Engineer: Which surface does this minibinder cover on its target, a MIP18 family-like domain-containing protein from Chloroflexota?

The target sequence is MSMAEMSDRERLIRESLREVVDPEIGLDVIALGLVEEVNFQDDQDQIEIKMLLTTPFCPYAPWMVQQVREKAAESEPGQGKTVEVEVLPKPWDPTMMEDPSLLGFGTGGW

The starting binder, 92 residues long, is SALVREVARLARQAERLLDENEGFSPELVRHARHFLRFVRKWLRKVRRARRAGENSADTRRMIRVFSRILIKVLRYYLRIIRAELAEIRRNQ

Here is the predicted structure of the unmutated complex.
């Protein structure tokens, strides 16, 4: 997702989520591309976050989900909102990462 | 490099276990096969770059960093695959 298409509220949520580090990998959930959607349900004072995990059946999943919920709620856009987090069944792979230069070759073709 | 060889070794182990056994959860197979396709593509790119003589310090560093990430994910997949395989064999 490009910054040009993202609301200021969503940008601030995503910046808060950089504090959530995947303990297996040592990179934050935004760098890994684990946060798919941040939806604002203003009529319900709710923020819906849809995310992935790097592997299925991760024993850290409940902890990571709670960290995402807490950091989003602590952000400015999260004040006064309930935050709901859903883990999607979509497989993760490293092409979803924020910085494609980490793939080692700099140019596309993935 | 030793890290790239380890990525290849672990990926081959995971592929063999999935190929040679049945009864794994469909979710595990779907996620593991998806990830392993990426690993195969990445290994081809690394090998191609080496044949072309690409050896800058930045390239070597990024390959090392990324190899470590892949190794961590592969080791986790192998742990899950082996745990499910043990359960499958216990029920035979």
């Amino acid at each position: 997702m490009s910054m040009a298409e993202m609301s200021d509220r969503e940008r601030l949520i995503r910046e808060s989520l950089r504090e959530v580090v995947d303990p297996e990998i040592g990179l934050d959930v935004i760098a890994l591309g684990l946060v798919e959607e941040v939806n604002f349900q203003d009529d319900q004072d709710q923020i819906e976050i849809k995310m992935l995990l790097t592997t299925p059946f991760c024993p850290y999943a409940p902890w990571m989900v709670q960290q995402v919920r807490e950091k989003a709620a602590e952000s400015e856009p999260g004040q006064g909102k309930t935050v709901e987090v859903e883990v999607l069944p979509k497989p993760w792979d490293p092409t979803m990462m924020e910085d494609p230069s980490l793939l080692g070759f700099g140019t596309g073709g993935w | 490099s030793a890290l790239v060889r380890e990525v290849a070794r672990l990926a081959r182990q995971a592929e063999r276990l999935l190929d040679e056994n049945e009864g794994f959860s469909p979710e595990l197979v779907r996620h593991a096969r998806h990830f392993l396709r990426f690993v195969r593509k990445w290994l081809r790119k690394v090998r191609r770059a080496r044949r072309a003589g690409e050896n800058s310090a930045d390239t070597r560093r990024m390959i090392r960093v990324f190899s470590r990430i892949l190794i961590k994910v592969l080791r986790y997949y192998l742990r899950i695959i082996r745990a499910e395989l043990a359960e499958i064999r216990r029920n035979q």

Analyst: It covers a surface made mostly of loops, rich in prolines and aromatic side chains. Binder helix 2 runs from target P56 and F57, along P89 to T95, to F105 and W110. Helix 3 lies beside it, reaching from target S101 through F105 at one end to E24, I25 and T55 at the other. Every structure and outcome here reflects a computed picture of the interface, with no experimental measurement behind it.

Engineer: With the starting design as the parent, what does E27L in helix 2 do?

Analyst: Predicted affinity increases. Both side chains rest against target P56 and F57, but leucine offers these nonpolar rings a hydrocarbon surface without a charge, which is probably the better match. E27L is carried forward in the new parent.

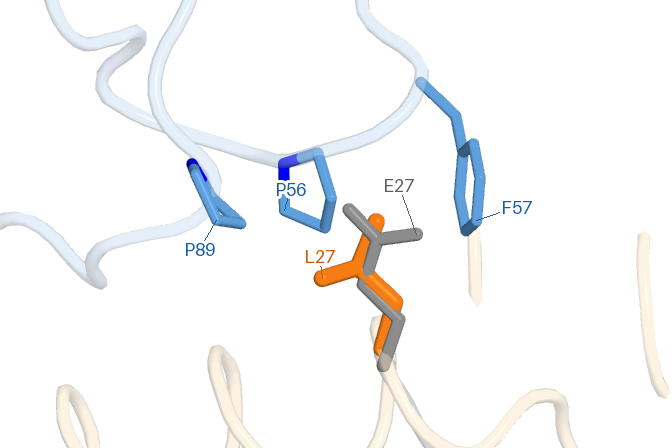
E27L is shown with the old side chain in gray, the new one in orange, and target P56, F57 and P89 in blue. Only one of the repeated predictions is pictured each time, with dashes for its possible hydrogen bonds; only those that persist from model to model count as bonds in the text.

Engineer: What about F38Y, midway along helix 2?

Analyst: Predicted affinity decreases, so the parent stays. Binder F38 sits among target P94, T95, L103 and W110. Tyrosine picks up D93 but lets go of L103, suggesting that the added hydroxyl draws the ring away from the hydrophobic side of the site.

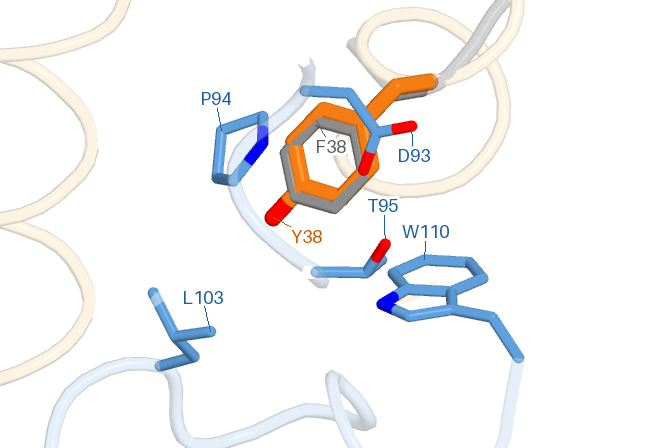
F38Y is shown with target D93, P94, T95, L103 and W110.

Engineer: And R30A, in the same helix?

Analyst: Predicted affinity is about the same. The parent's arginine leans on target P91, whereas alanine has no consistent partner, so that contact appears dispensable. The change is not kept.

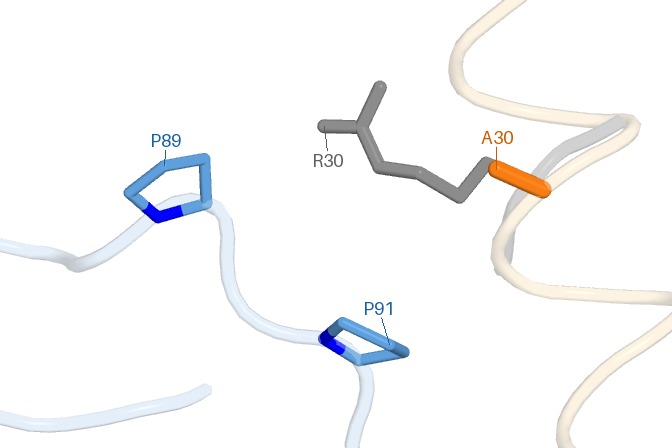
R30A appears beside target P89 and P91.

Engineer: How does M62V in helix 3 fare?

Analyst: It leaves predicted affinity essentially unchanged. Methionine touches target G104, while valine touches F105, whose backbone also gains a hydrogen bond from binder K45. The exchange seems roughly even, and the parent keeps methionine.

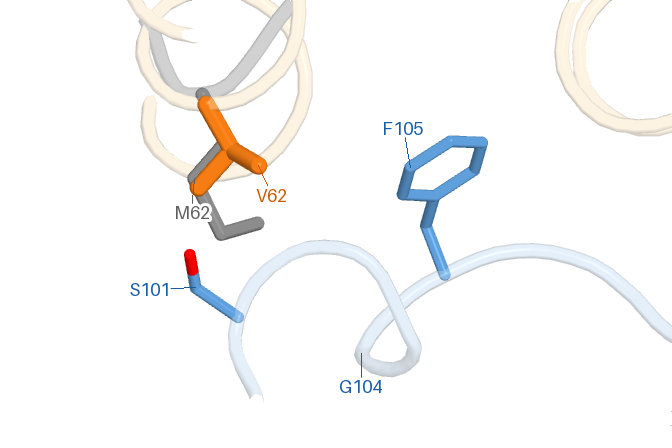
M62V is drawn with target S101, G104 and F105.

Engineer: What happens with L70Y, further along helix 3?

Analyst: Predicted affinity decreases sharply. Leucine only grazes target P94, and tyrosine presses against it. Meanwhile binder F38 loses target L103 and W110, and binder K41 also loses W110. The larger ring may crowd the neighboring packing, at a cost that new contacts elsewhere do not repay.

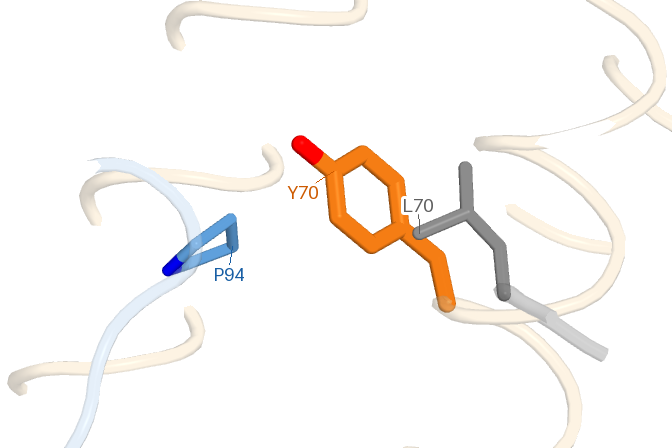
L70Y is shown next to target P94.

Engineer: Suppose helix 3 takes M62Q/K72Y together.

Analyst: That variant decreases predicted affinity. Glutamine only skims the target around G104. Tyrosine lies against target E24 and I25 but lacks the lysine's hydrogen bond to the I25 backbone, and binder R79 loses its salt bridge to target E24. Those polar losses are a plausible cause, though the two changes cannot be separated here.

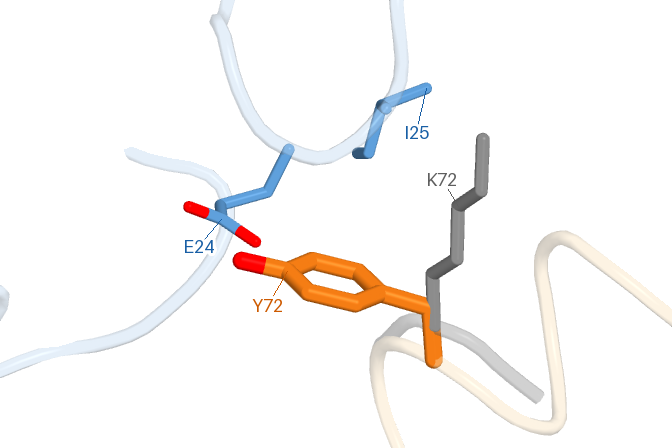
K72Y appears with target E24 and I25.

Engineer: And H31D/F38N in helix 2?

Analyst: The decrease in predicted affinity is large. In the parent, H31 fits against target P56 and P91 and hydrogen-bonds to the P89 backbone, while F38 spans target P94 to W110. The variant cannot be placed reliably on the target, so its contacts are unknown. Replacing both rings with small polar groups probably removes too much packing.

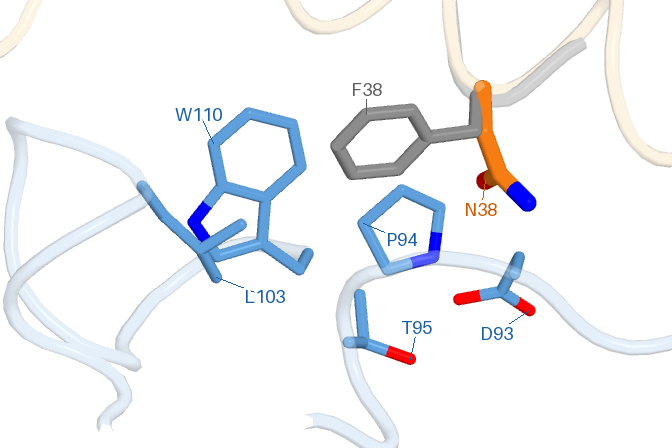
F38N, with the variant overlaid on the parent's pose, is shown with target D93, P94, T95, L103 and W110.

Engineer: What does H34W do, between those two positions?

Analyst: It decreases predicted affinity. Like histidine, tryptophan lies against target P91 and D93 and hydrogen-bonds to D93, so the contacts do not explain the difference. Histidine stays.

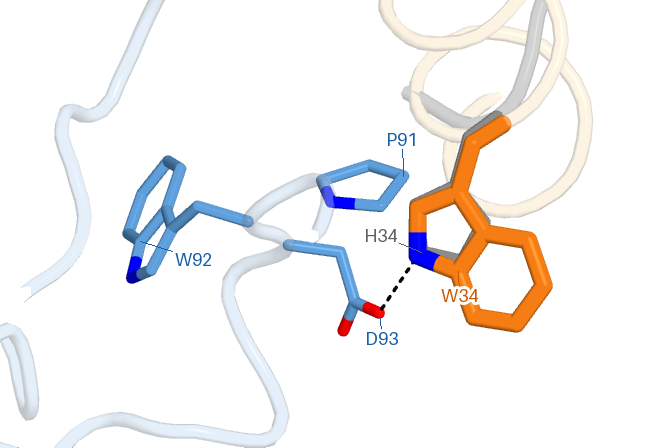
H34W is drawn beside target P91, W92 and D93.

Engineer: How about F35W/Y77R, one change in each contacting helix?

Analyst: Predicted affinity decreases steeply. Binder F35 normally meets target W92 and P94, and binder Y77 covers target T55 and P56. No trustworthy bound arrangement emerges for the variant. Extra bulk at 35, a new charge at 77, or both could be responsible.

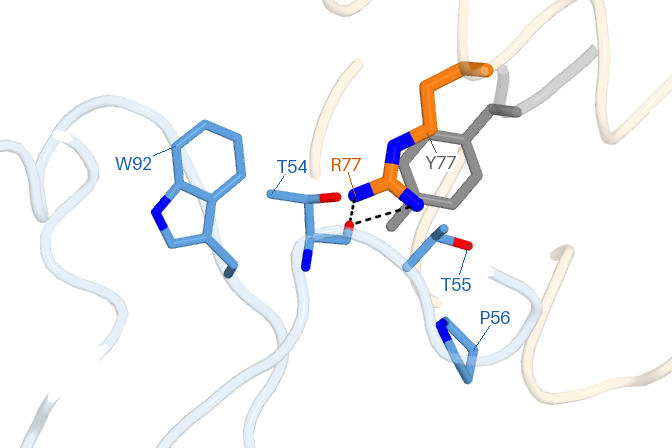
Y77R is shown with target T54, T55, P56 and W92.

Engineer: What comes of S25Y, in the loop before helix 2?

Analyst: Predicted affinity holds about level. Serine already touches target F57, and tyrosine adds no other partner. An aromatic ring seems to offer little extra at this edge, and the parent retains serine.

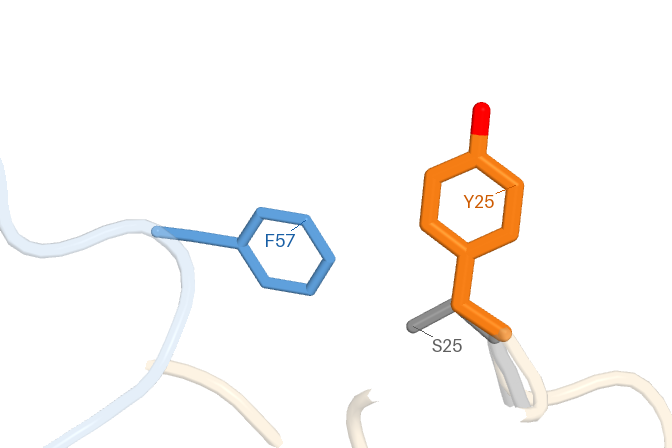
S25Y appears next to target F57.

Engineer: And K72W in helix 3?

Analyst: There is a large decrease in predicted affinity. Tryptophan rests on target E24, giving up both the lysine's packing against I25 and its hydrogen bond to that backbone. Binder Y76 also loses target E24, and binder F35 loses target W92. A slender chain with a donor at its tip appears to suit this loop better than a ring, consistent with the variant containing K72Y.

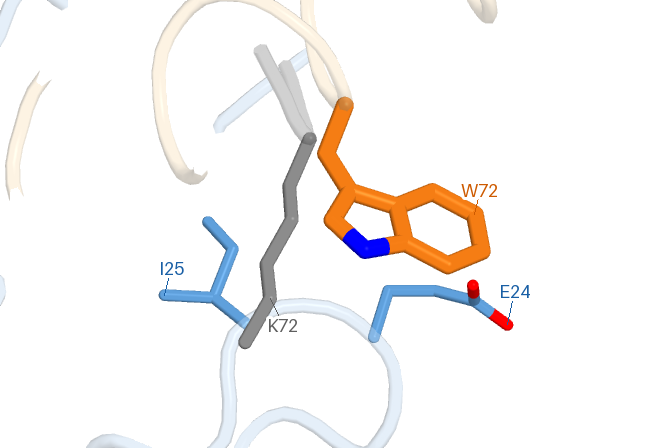
K72W is drawn with target E24 and I25.

Engineer: Back in helix 2, what does F38S give?

Analyst: Predicted affinity decreases greatly. Serine hydrogen-bonds to target D93 but abandons P94, T95, L103 and W110. Binder W42 and V46 also lose target W110 and F105, respectively. Taken with F38Y, this suggests that the site needs a side chain both large and nonpolar.

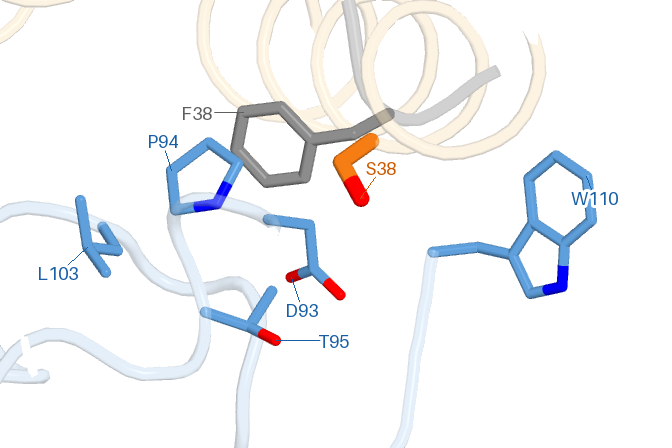
F38S is shown among target D93, P94, T95, L103 and W110.

Engineer: What is the result of F66W in helix 3?

Analyst: A decrease in predicted affinity. Tryptophan keeps the phenylalanine's contacts with target P94, L102 and L103, adds M97 and hydrogen-bonds to the L102 backbone. However, binder K72 no longer nestles against target I25. Accommodating the bigger ring may disturb the fit further along the helix.

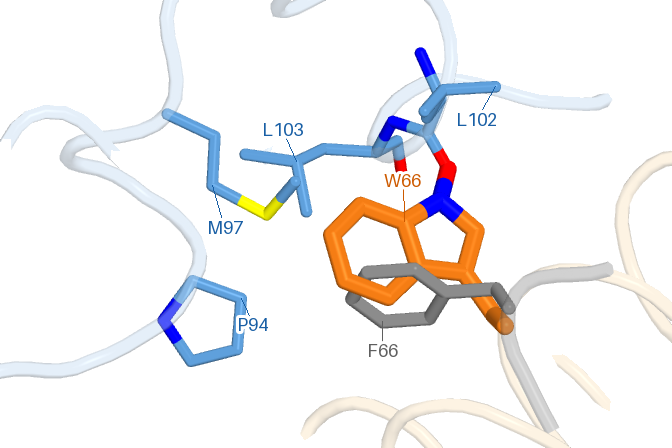
F66W appears with target P94, M97, L102 and L103.

Engineer: And E84V, toward the end of that helix?

Analyst: Predicted affinity hardly moves. Glutamate only brushes target F57, and valine makes no lasting contact, so the position is probably too peripheral to matter much. The parent is unchanged.

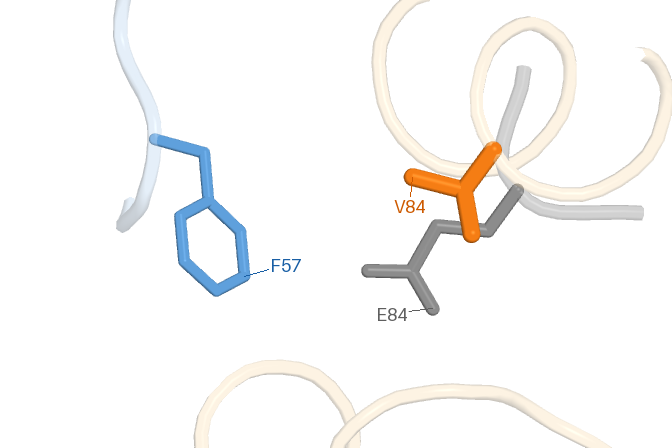
E84V is drawn with target F57.

Engineer: How does K45I/F66D, across helices 2 and 3, compare?

Analyst: Here predicted affinity decreases. Isoleucine retains the lysine's contacts with target F105 and W110. Aspartate hydrogen-bonds to the target L103 backbone but loses P94 and L102, and binder F38 loses L103. A charge in this hydrophobic patch is a reasonable suspect, although neither change is seen alone.

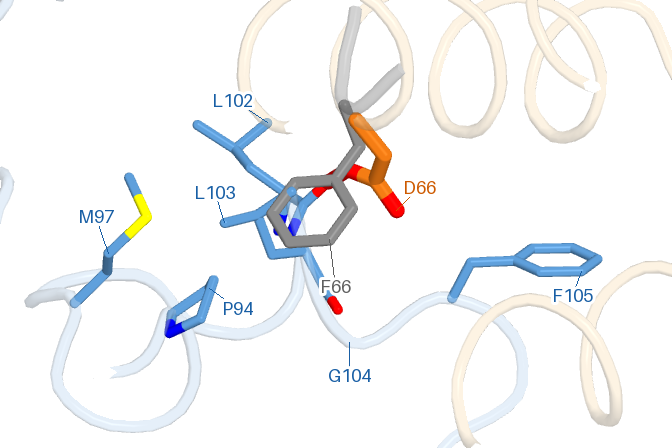
F66D is shown with target P94, M97 and L102 through F105.

Engineer: What about M62K/F66M, a turn apart in helix 3?

Analyst: The pair increases predicted affinity. Where M62 simply touches target G104, lysine hydrogen-bonds to the backbones of S101 and G104 and lies along S101 and L102. Its amine likely suits the carbonyls exposed at the end of that short target helix. Methionine at 66 gives up target L103 but keeps nonpolar contact with P94 and L102, and binder K45 gains a hydrogen bond to the target F105 backbone. The credit belongs to the pair, and both join E27L in the parent.

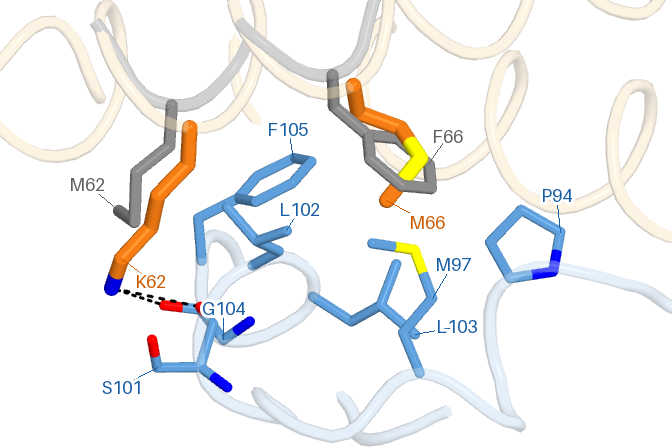
M62K/F66M is drawn with target P94, M97 and S101 through F105.

Engineer: On that parent, what does Y77N in helix 3 do?

Analyst: Predicted affinity stays roughly where it is. Asparagine trades the tyrosine's packing against target T55 and P56 for a hydrogen bond to T55. Binder L28, V73 and I80 pick up target F57, W92 and T55, respectively, which may compensate. Tyrosine remains in the parent.

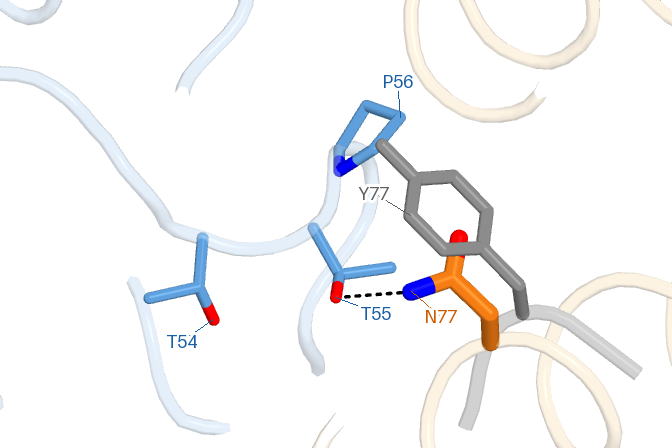
Y77N appears beside target T54, T55 and P56.

Engineer: And K45F/Y76F, in helices 2 and 3?

Analyst: There is no clear shift in predicted affinity. F45 lacks the lysine's hydrogen bonds to the target L103 and F105 backbones but spreads over L103, F105, G109 and W110, so packing may substitute for them. F76 keeps the tyrosine's contacts with target E24, T55, C58 and P59. Neither change is carried forward.

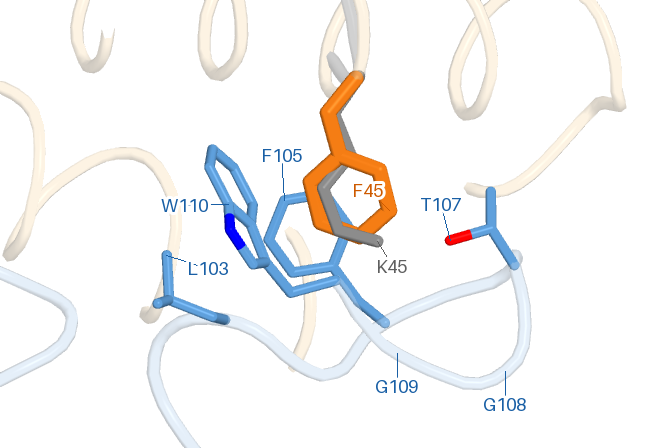
K45F is shown with target L103, F105 and T107 through W110.

Engineer: What happens with K45M/M66S, in the same two helices?

Analyst: Predicted affinity decreases. M45 touches target G104, F105 and W110 without the lysine's backbone hydrogen bonds. S66 hydrogen-bonds to the target L102 backbone but gives up packing against P94 and L102. Either loss could matter, though the variant containing F66D also points to a need for nonpolar bulk at 66.

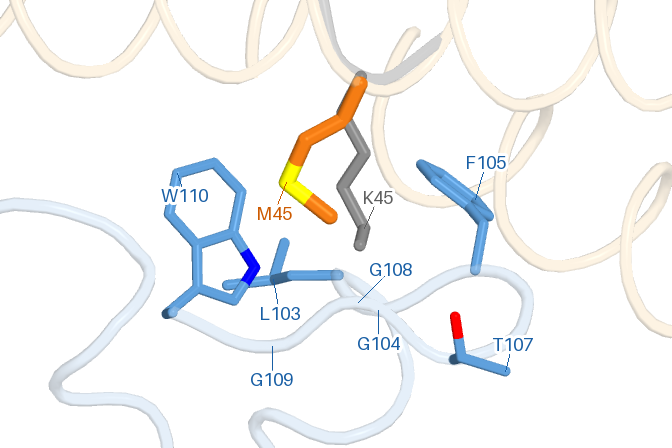
K45M is drawn with target L103 through F105 and T107 through W110.

Engineer: Which design comes out best overall?

Analyst: The one carrying E27L/M62K/F66M, with a large increase in predicted affinity over the start and a confidently modelled interface.

Its sequence is SALVREVARLARQAERLLDENEGFSPLLVRHARHFLRFVRKWLRKVRRARRAGENSADTRRKIRVMSRILIKVLRYYLRIIRAELAEIRRNQ

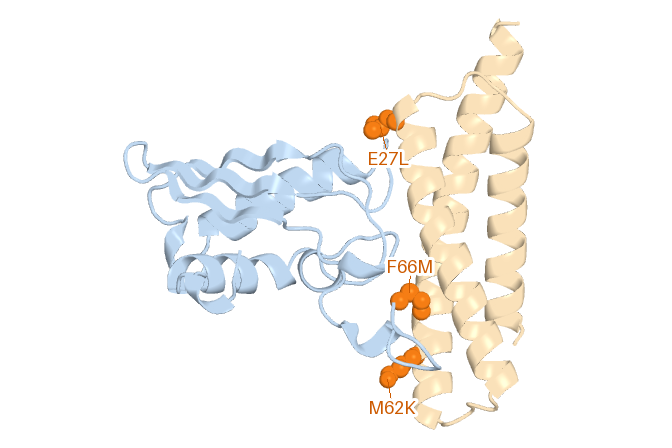
The whole final complex has the target in pale blue, the binder in pale orange and the E27L/M62K/F66M side chains as orange spheres.

Engineer: So what does this target want from a binder?

Analyst: The predictions favor closely fitted nonpolar side chains over its prolines and aromatics, together with hydrogen bonds to its exposed backbone. On binder helix 2, that means leucine at 27 against target P56 and F57, and phenylalanine at 38 among target P94, L103 and W110. Histidine is preferred to tryptophan at 34. Binder H31 and F35 look worth keeping, though their evidence comes from paired changes.

On helix 3, the predictions favor lysine at 72 for the target I25 backbone, and lysine at 62 paired with methionine at 66 around target S101 to G104. Binder positions 25, 30, 77 and 84 tolerate the changes seen, as do 45 and 76 when both become phenylalanine.

They disfavor added bulk at binder positions 66 and 70, rings at 72, and polar replacements at 38 and probably 66. At those last two positions, a new hydrogen bond does not appear to repay lost hydrophobic packing.